Redesigning a nanobody against FecR

The target is the Fec operon regulator FecR from Enterobacteriaceae, possibly just one domain of it: MTRVQAGTKGILSFSDKPLGEVIATLSRYRNGVLRCDPAVAGLRLSGTFPLKNTDAILNVIAQTLPVKIQSITRYWINISPL

The starting nanobody, numbered sequentially along its chain, is: QVQLQESGGGLVQAGGSLRLSCAASGSISSDDPMGWYRQAPGKEREFVAAISGVGTTAYADSVKGRFTISRDNAKNTVYLQMNSLKPEDTAVYYCAVRDIYRLDILYWGQGTQVTVSS

The predicted pose of the binder on its target:
């Protein structure tokens, strides 16, 4: 279960979570739309991240998983197969 | 300039375990993600697992809960612990290092055969 440590340390931690759920959770801490292509939504992710820089989280996802980050606009970002 | 040497493959009964190792040498940084892909006969190479320089781990859904990736940065070595092996896990397993500056570039090892008999 993804659990947000709201109000204490600003830390977001995932334990074996589908990428689709990770992306949905991240979108709550960003302005705009963050969409996960269904083709990659089942990939599993574990990690601990500071909430203050969700762009860094997206960069780690792109470094680690076979996905790409596409900025359709500054406020619409797609996560899709590489 | 990046050389990857896999070891630990072999023949194992269904339900068994294997541990793969991959030692990296050459122009590699502890920041570069490392991982494993596999290719079964007649199939395309598929993602299995990866670990980032900061310890973020990722897995294909098909191996969740059974495989564990880890790394030892002092040795530039990545490991894949494979438990509860199934015949469908039979494949050549390739170690890979991702170039953090060119995310479409992977450096590949020669591969190690894993065969799971029923």
């Amino acid at each position: 279960m993804t659990r947000v440590q709201a109000g204490t340390k600003g830390i977001l931690s995932f334990s074996d979570k589908p990428l689709g759920e990770v992306i949905a959770t991240l979108s709550r801490y960003r302005n705009g739309v963050l969409r996960c292509d269904p083709a990659v939504a089942g990939l599993r992710l574990s990690g601990t991240f500071p909430l203050k820089n969700t762009d860094a989280i997206l960069n780690v996802i792109a470094q680690t998983l076979p996905v790409k980050i596409q900025s359709i606009t500054r406020y619409w970002i797609n996560i899709s197969p590489l | 300039q990046v050389q990857l040497q896999e070891s630990g493959g072999g023949l194992v009964q269904a339900g068994g375990s294997l541990r793969l190792s991959c030692a990296a040498s050459g122009s590699i940084s502890s920041d570069d993600p490392m991982g494993w892909y596999r290719q079964a006969p007649g199939k395309e190479r598929e993602f299995v697992a990866a670990i980032s320089g900061v310890g973020t781990t990722a897995y294909a859904d098909s191996v969740k809960g059974r495989f564990t990736i880890s790394r030892d940065n002092a040795k530039n070595t990545v490991y894949l612990q494979m438990n509860s092996l199934k015949p469908e896990d039979t494949a050549v397993y390739y170690c890979a290092v991702r170039d953090i500056y060119r995310l479409d570039i992977l450096y590949w090892g020669q591969g190690t055969q894993v065969t799971v008999s029923s």

Every structure and every effect on binding described here is a computed prediction, not a measurement.

The first mutant, T56S, is predicted to bind far more weakly than the start. Thr56, in the binder's CDR2, rests against the target's Leu45 and Val60, while the serine version yields no reliable model of the complex. Serine keeps the hydroxyl and gives up only a methyl group, which suggests that this greasy patch needs the extra carbon.

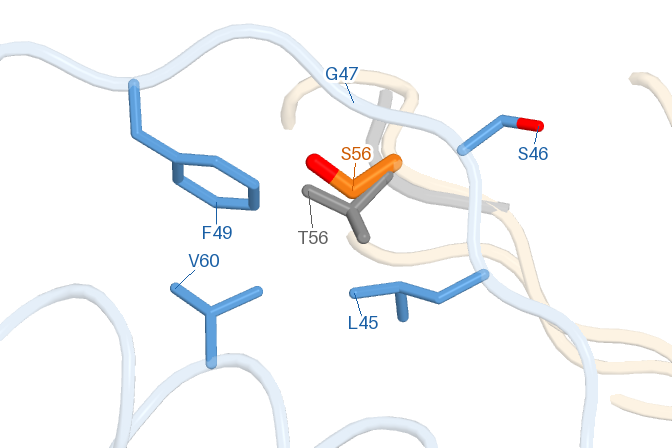
T56S, overlaid on the earlier pose near the target's Leu45, Phe49 and Val60, with the old side chain gray, the new one orange and target residues blue. These views use one predicted model apiece and draw its polar contacts as dashes; some don't hold up in repeat predictions, and the text doesn't count them.

With V54P+T56I+R98N, predicted affinity falls sharply, and no trustworthy pose emerges. The binder's Val54 had no steady contact, but Arg98 in CDR3 lay against the target's Gln63 and hydrogen-bonded to its backbone. Asparagine may be too short for that job, proline may distort CDR2, or isoleucine may crowd the patch at 56. These causes cannot be separated.

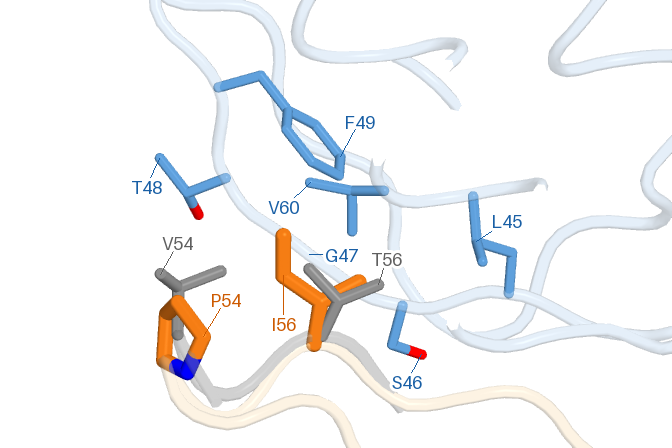
T56I and V54P, overlaid on the earlier pose near the target's Leu45, Phe49 and Val60.

S52E is a much poorer predicted binder, again without a dependable pose. The binder's Ser52 only grazes the target's Val60 and Thr64. A long, charged glutamate probably finds neither room nor a compensating charge there.

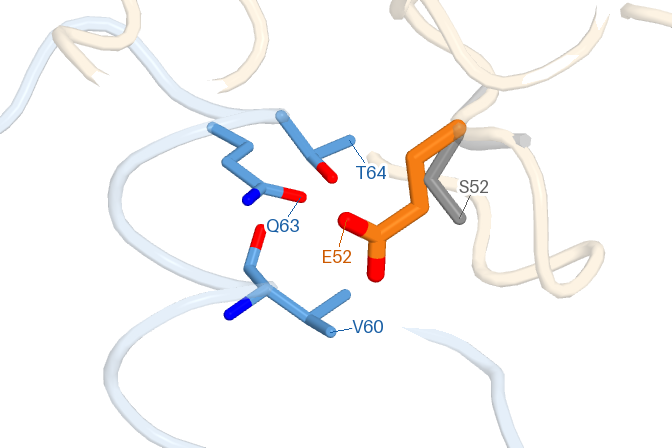
S52E, overlaid on the earlier pose near the target's Val60, Gln63 and Thr64.

Computed binding also goes far down for S52E+Y59W, whose placement is uncertain. The binder's Tyr59 made a backbone-to-backbone hydrogen bond with the target's Arg44, something tryptophan could in principle keep. Since S52E is so damaging alone, this mutant says little about tryptophan.

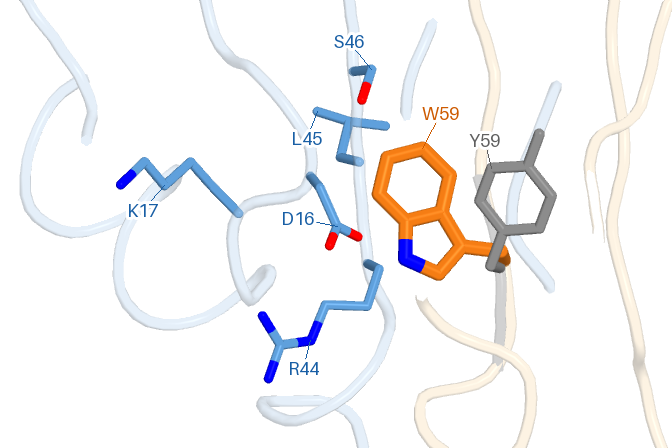
Y59W, overlaid on the earlier pose near the target's Asp16, Arg44 and Ser46.

A50R+A58Q is predicted to destabilize the complex severely, leaving no convincing pose. The binder's Ala50 and Ala58 sit against the target's Thr64 and Leu65, respectively. Alanines in direct contact often mark tight spaces, so long polar replacements may hold the two surfaces apart.

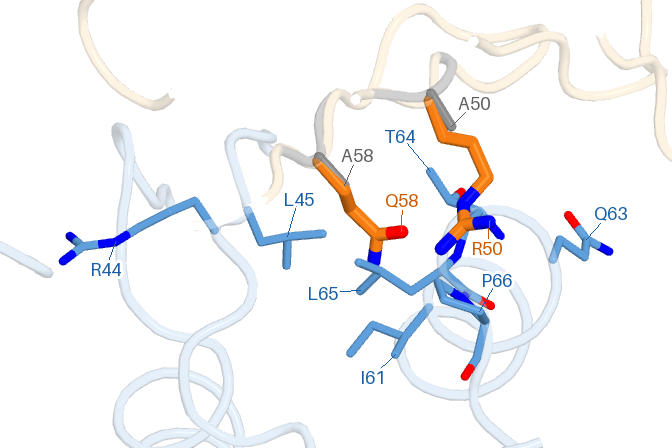
A58Q and A50R, overlaid on the earlier pose near the target's Thr64, Leu65 and Pro66.

D32N+I105Y is predicted to bind more tightly and becomes the running best. Neither position, one in CDR1 and one in CDR3, touches the target steadily before or after. Elsewhere, the binder's Arg98 gains a hydrogen bond to the backbone of the target's Leu65, while the binder's Phe47 and Leu103 lose contact with the target's Leu65 and Ala62, respectively. The effect may be indirect, and the contacts do not settle it.

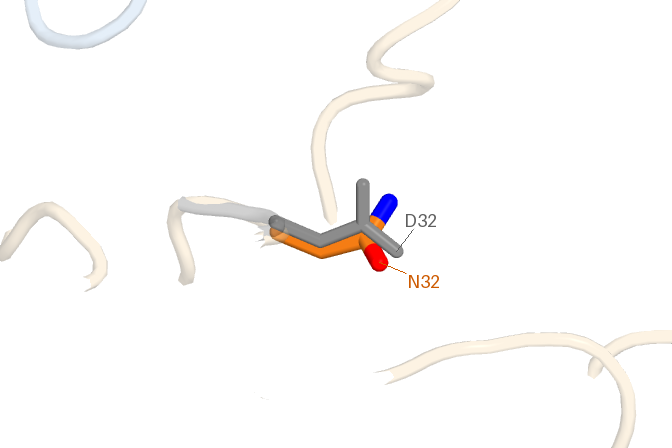
D32N, with no target residue close enough to be drawn.

Against this running best, P33I+L103R sends predicted affinity steeply down and gives no reliable pose. The binder's Pro33 and Leu103 both leaned on the target's Gln63. Losing proline's rigid ring could reshape CDR1, and arginine adds length and charge near the target's helix, but either could be responsible.

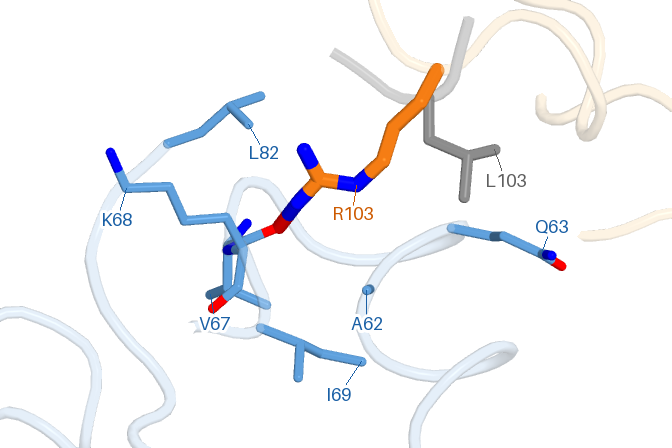
L103R near the target's Ala62, Gln63 and Lys68.

A50E+Y59R is predicted to bind far more weakly, with no dependable placement. Glutamate replaces the small alanine that met the target's Thr64, and arginine brings a positive charge to the residue that pairs with the target's Arg44. Crowding and repulsion are both plausible. Both large, charged replacements at binder position 50 have now fared badly, though neither came alone.

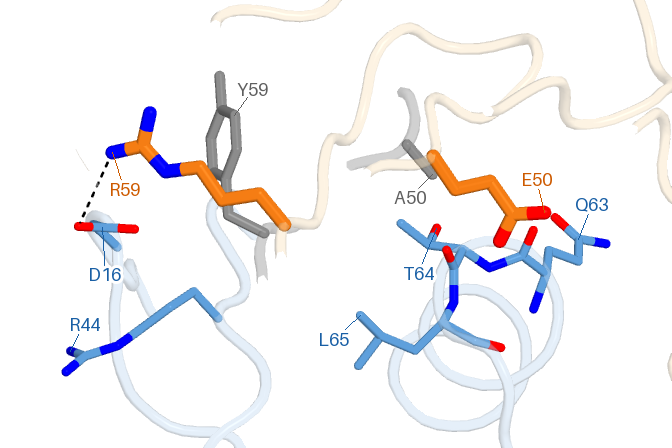
A50E and Y59R near the target's Asp16, Arg44 and Thr64.

L103A is predicted to stabilize the complex and is carried forward. The binder's leucine touched the target's Gln63, whereas alanine makes no steady contact. A lost contact does not explain a gain, but it suggests that this one is dispensable.

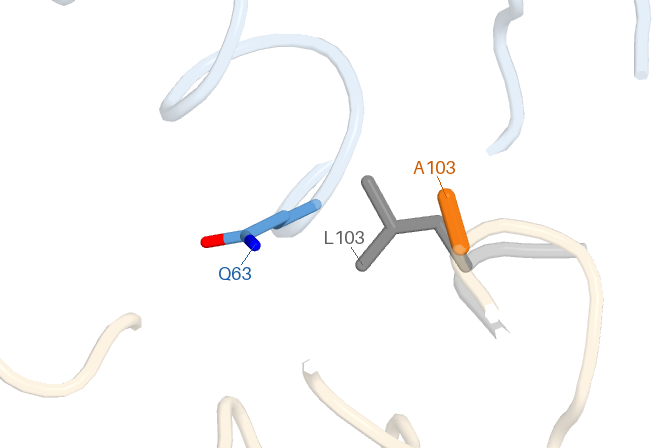
L103A beside the target's Gln63.

Computed binding goes up again with T57K+Y59Q, the new running best. The binder's Lys57 and Gln59 keep their backbone hydrogen bonds to the target's Ser46 and Arg44, respectively, as main-chain pairing along a strand can accommodate different side chains. Gln59 also hydrogen-bonds to the target's Asp16 and lies against Arg44, while the binder's Ser52 loses a contact with the target's Thr64. Glutamine's additions offer a plausible explanation, though lysine may contribute.

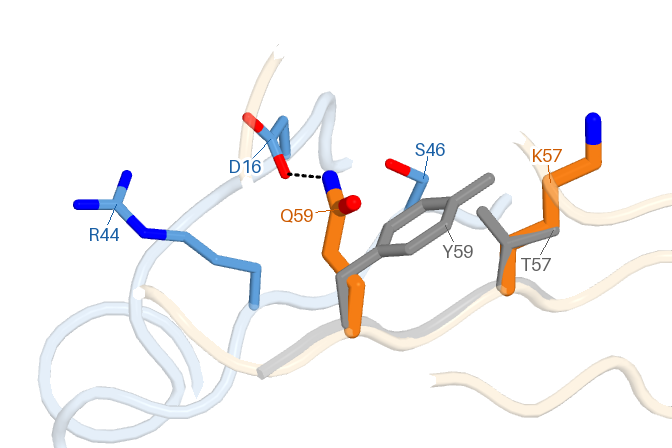
Y59Q and T57K near the target's Asp16, Arg44 and Ser46.

K57S+Q59N+D104W is a poorer predicted binder and is set aside. Both backbone bonds survive, but the binder's Asn59, one carbon shorter than glutamine, no longer bonds to the target's Asp16. Trp104 in CDR3 touches the target's Leu82 as aspartate did, and the binder's Thr56 picks up the target's Phe49. The shorter reach at 59 is a reasonable suspect among the three substitutions.

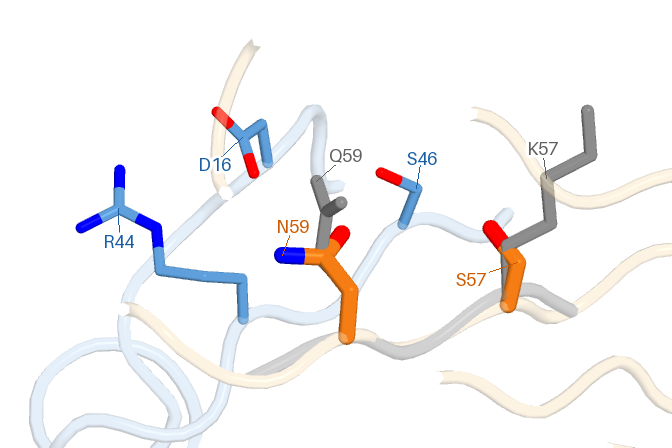
Q59N and K57S near the target's Asp16, Arg44 and Ser46.

For G55N+A58Y, predicted affinity drops a long way and the pose becomes uncertain. The binder's Gly55 just brushed the target's Ser46, and Ala58 met the target's Leu65. A tyrosine ring may not fit in alanine's space, and replacing glycine could strain the CDR2 turn.

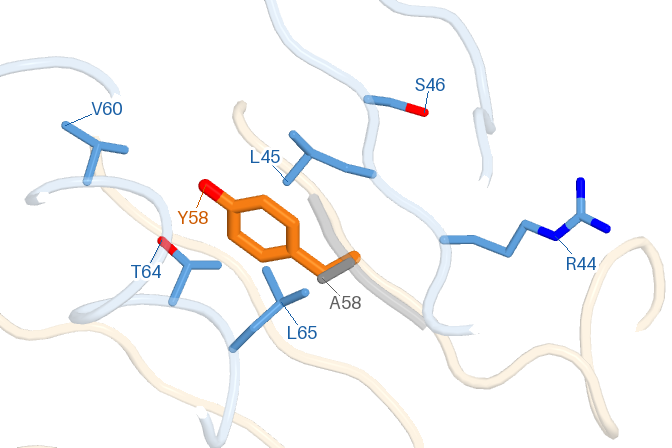
A58Y, overlaid on the earlier pose near the target's Leu45, Thr64 and Leu65.

A58Y+Q59Y+D104W is likewise predicted to destabilize the complex greatly, with no credible pose. It gives up the glutamine that bonded to the target's Asp16 and adds bulk where the binder met the target's Leu65 and Leu82. Tyr59 and Trp104 have each appeared in well-defined complexes, so suspicion falls on Tyr58. All three mutants that enlarge the binder's Ala58 have lost a clear pose.

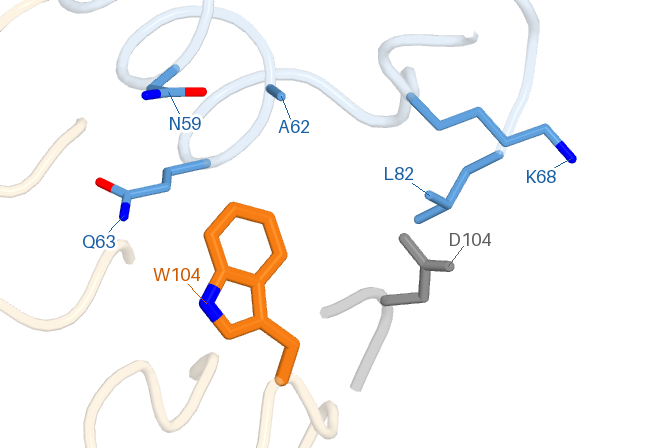
D104W, overlaid on the earlier pose near the target's Ala62, Lys68 and Leu82.

T56V+A103L is predicted to bind more tightly and takes over as the running best. Valine has threonine's branched shape with a methyl in place of the hydroxyl. The binder's Val56 touches the target's Phe49 and Val60, where threonine touched Leu45 and Val60, and the restored Leu103 meets the target's Gln63 again. Because removing that leucine helped earlier, valine is the likelier source of the gain, though it is not tested alone.

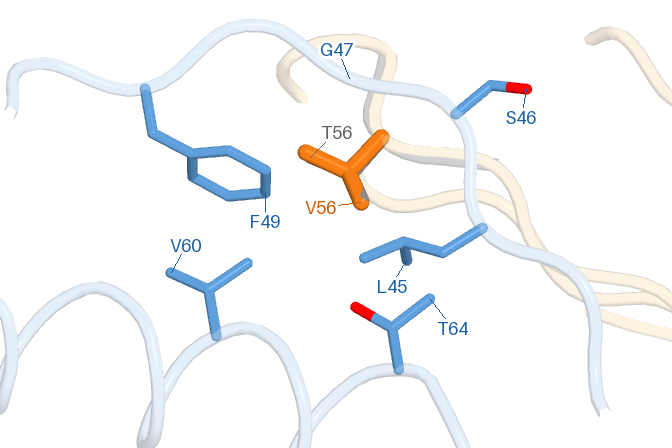
T56V near the target's Leu45, Phe49 and Val60.

Predicted affinity rises with Q59W+L103K+D104S, and all three substitutions are kept. The binder's Trp59 gives up the hydrogen bond to the target's Asp16 but spreads across Asp16, Arg44 and Ser46, retaining the backbone bond to Arg44. A broad ring suits such a strand surface, where it can lie along an arginine side chain.

In CDR3, Lys103 and Ser104 let go of the target's Gln63 and Leu82. Meanwhile the binder's Val56 adds the target's Leu45, and the binder's Arg98 and Ile100 settle against Gln63. The gain could come from several of these shifts.

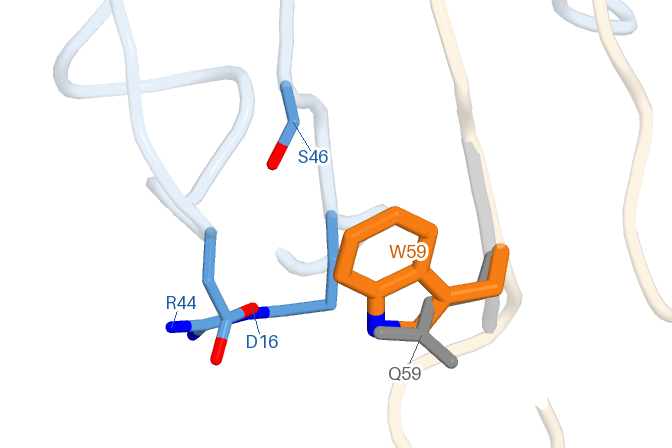
Q59W near the target's Asp16, Arg44 and Ser46.

V56S+K57T is a far poorer predicted binder. Thr57 keeps the backbone bond to the target's Ser46, but Ser56 holds only the target's Phe49, losing Leu45 and Val60. The binder's Pro33 also slips off the target's Thr64. Together with T56S, this points to serine being too small and polar for the hydrophobic patch.

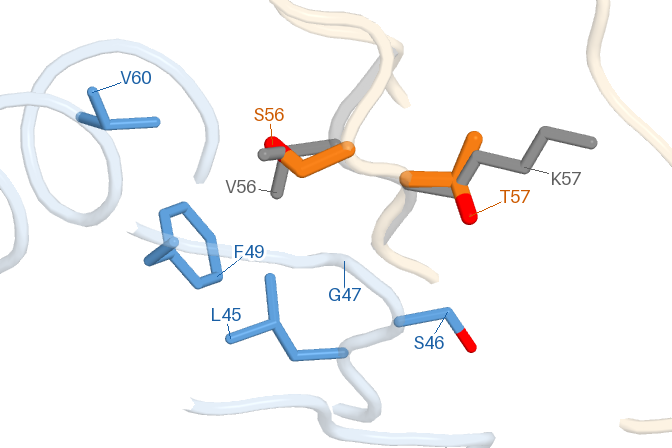
V56S and K57T near the target's Leu45, Ser46, Phe49 and Val60.

Computed binding goes down with P33T+W59Y. The binder's Thr33 trades proline's packing against the target's Gln63 and Thr64 for a hydrogen bond to the Gln63 backbone. Tyr59 keeps only its backbone bond to the target's Arg44, without tryptophan's broad coverage. The new bond apparently cannot repay the packing lost at the two sites.

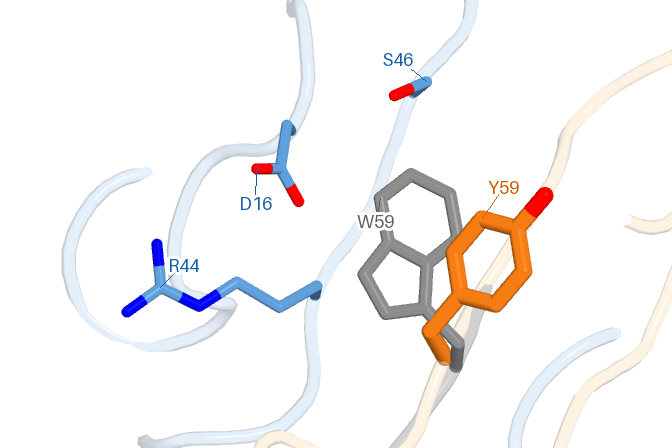
W59Y near the target's Asp16, Arg44 and Ser46.

I51L+S52P+I100L is predicted to bind much more weakly. The binder's Leu51 still skims the target's Thr64 and Pro52 still rests on it, but Leu100 loses the target's Gln63 and the binder's Pro33 loses Thr64. Two framework residues gain contacts: Phe47 with the target's Leu65, and Lys64 through a salt bridge to the target's Asp16. These shifts hardly explain so large a drop, and proline may be straining the CDR2 backbone.

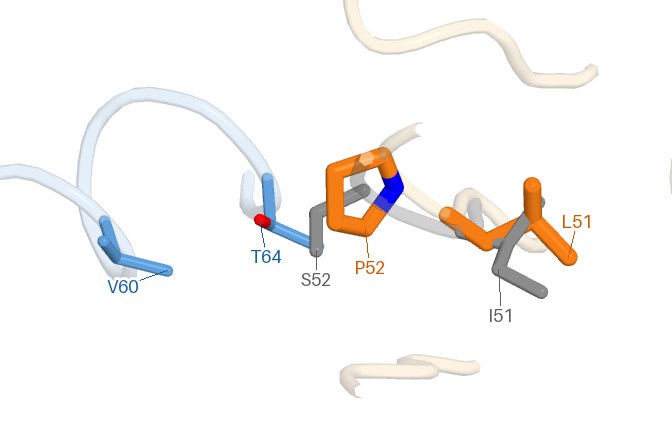
S52P and I51L near the target's Val60 and Thr64.

With W59N+I100S, predicted affinity falls. The binder's Asn59 keeps its backbone bond and packing with the target's Arg44 but loses Asp16 and Ser46. Ser100 and Arg98 no longer pack against the target's Gln63, and Pro33 leaves the target's Thr64. The binder's Lys64, Arg98 and Ser104 gain contacts with the target's Asp16, Leu65 backbone and Leu82, respectively, but these apparently do not make up for the two smaller side chains.

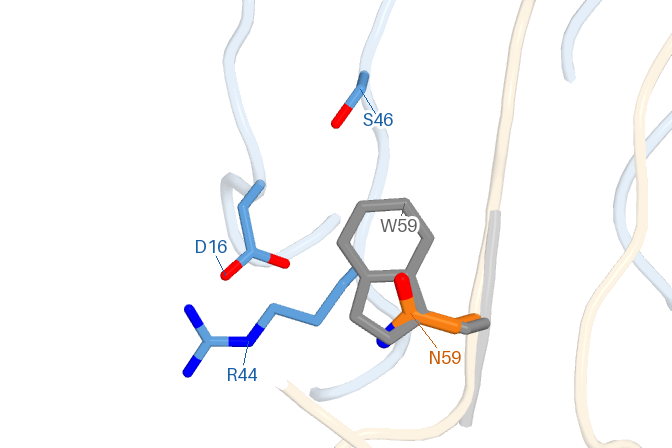
W59N near the target's Asp16, Arg44 and Ser46.

The best design overall is the one produced by Q59W+L103K+D104S. Relative to the start it carries D32N+T56V+T57K+Y59W+L103K+D104S+I105Y, and it is predicted to bind far more tightly, with a confidently modelled interface.

Its sequence is: QVQLQESGGGLVQAGGSLRLSCAASGSISSDNPMGWYRQAPGKEREFVAAISGVGVKAWADSVKGRFTISRDNAKNTVYLQMNSLKPEDTAVYYCAVRDIYRKSYLYWGQGTQVTVSS

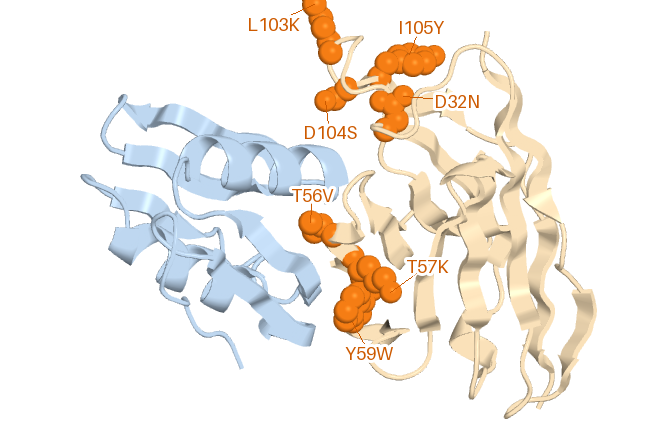
The whole final complex, with the target pale blue, the binder pale orange and side chains that differ from the start as orange spheres.

For this surface of FecR, the predictions favor a CDR2 that pairs with the target's strand, through backbone bonds from binder positions 57 and 59 to Ser46 and Arg44. Position 59 does best with a side chain that also reaches the target's Asp16, as glutamine and the final tryptophan do. Position 56 favors a compact, branched hydrophobic residue, here valine, against the target's Leu45, Phe49 and Val60. In the binder's framework, Phe47 covers the target's Leu43 and Pro66, and Asp61 forms a salt bridge with Arg44, close to the binder's like-charged Lys64. None of those three was varied.

Around the target's Gln63, Thr64 and Leu65, the predictions favor keeping the binder's small Ala50, Ser52 and Ala58, along with Pro33, Arg98 and Ile100. Positions 103 and 104 need not touch the target. The clearest things to avoid are serine at 56 and glutamate at 52, each strongly disfavored on its own. Bulk at 50 or 58, proline at 52 and asparagine at 59 also look unfavorable, although that evidence comes only from combined substitutions.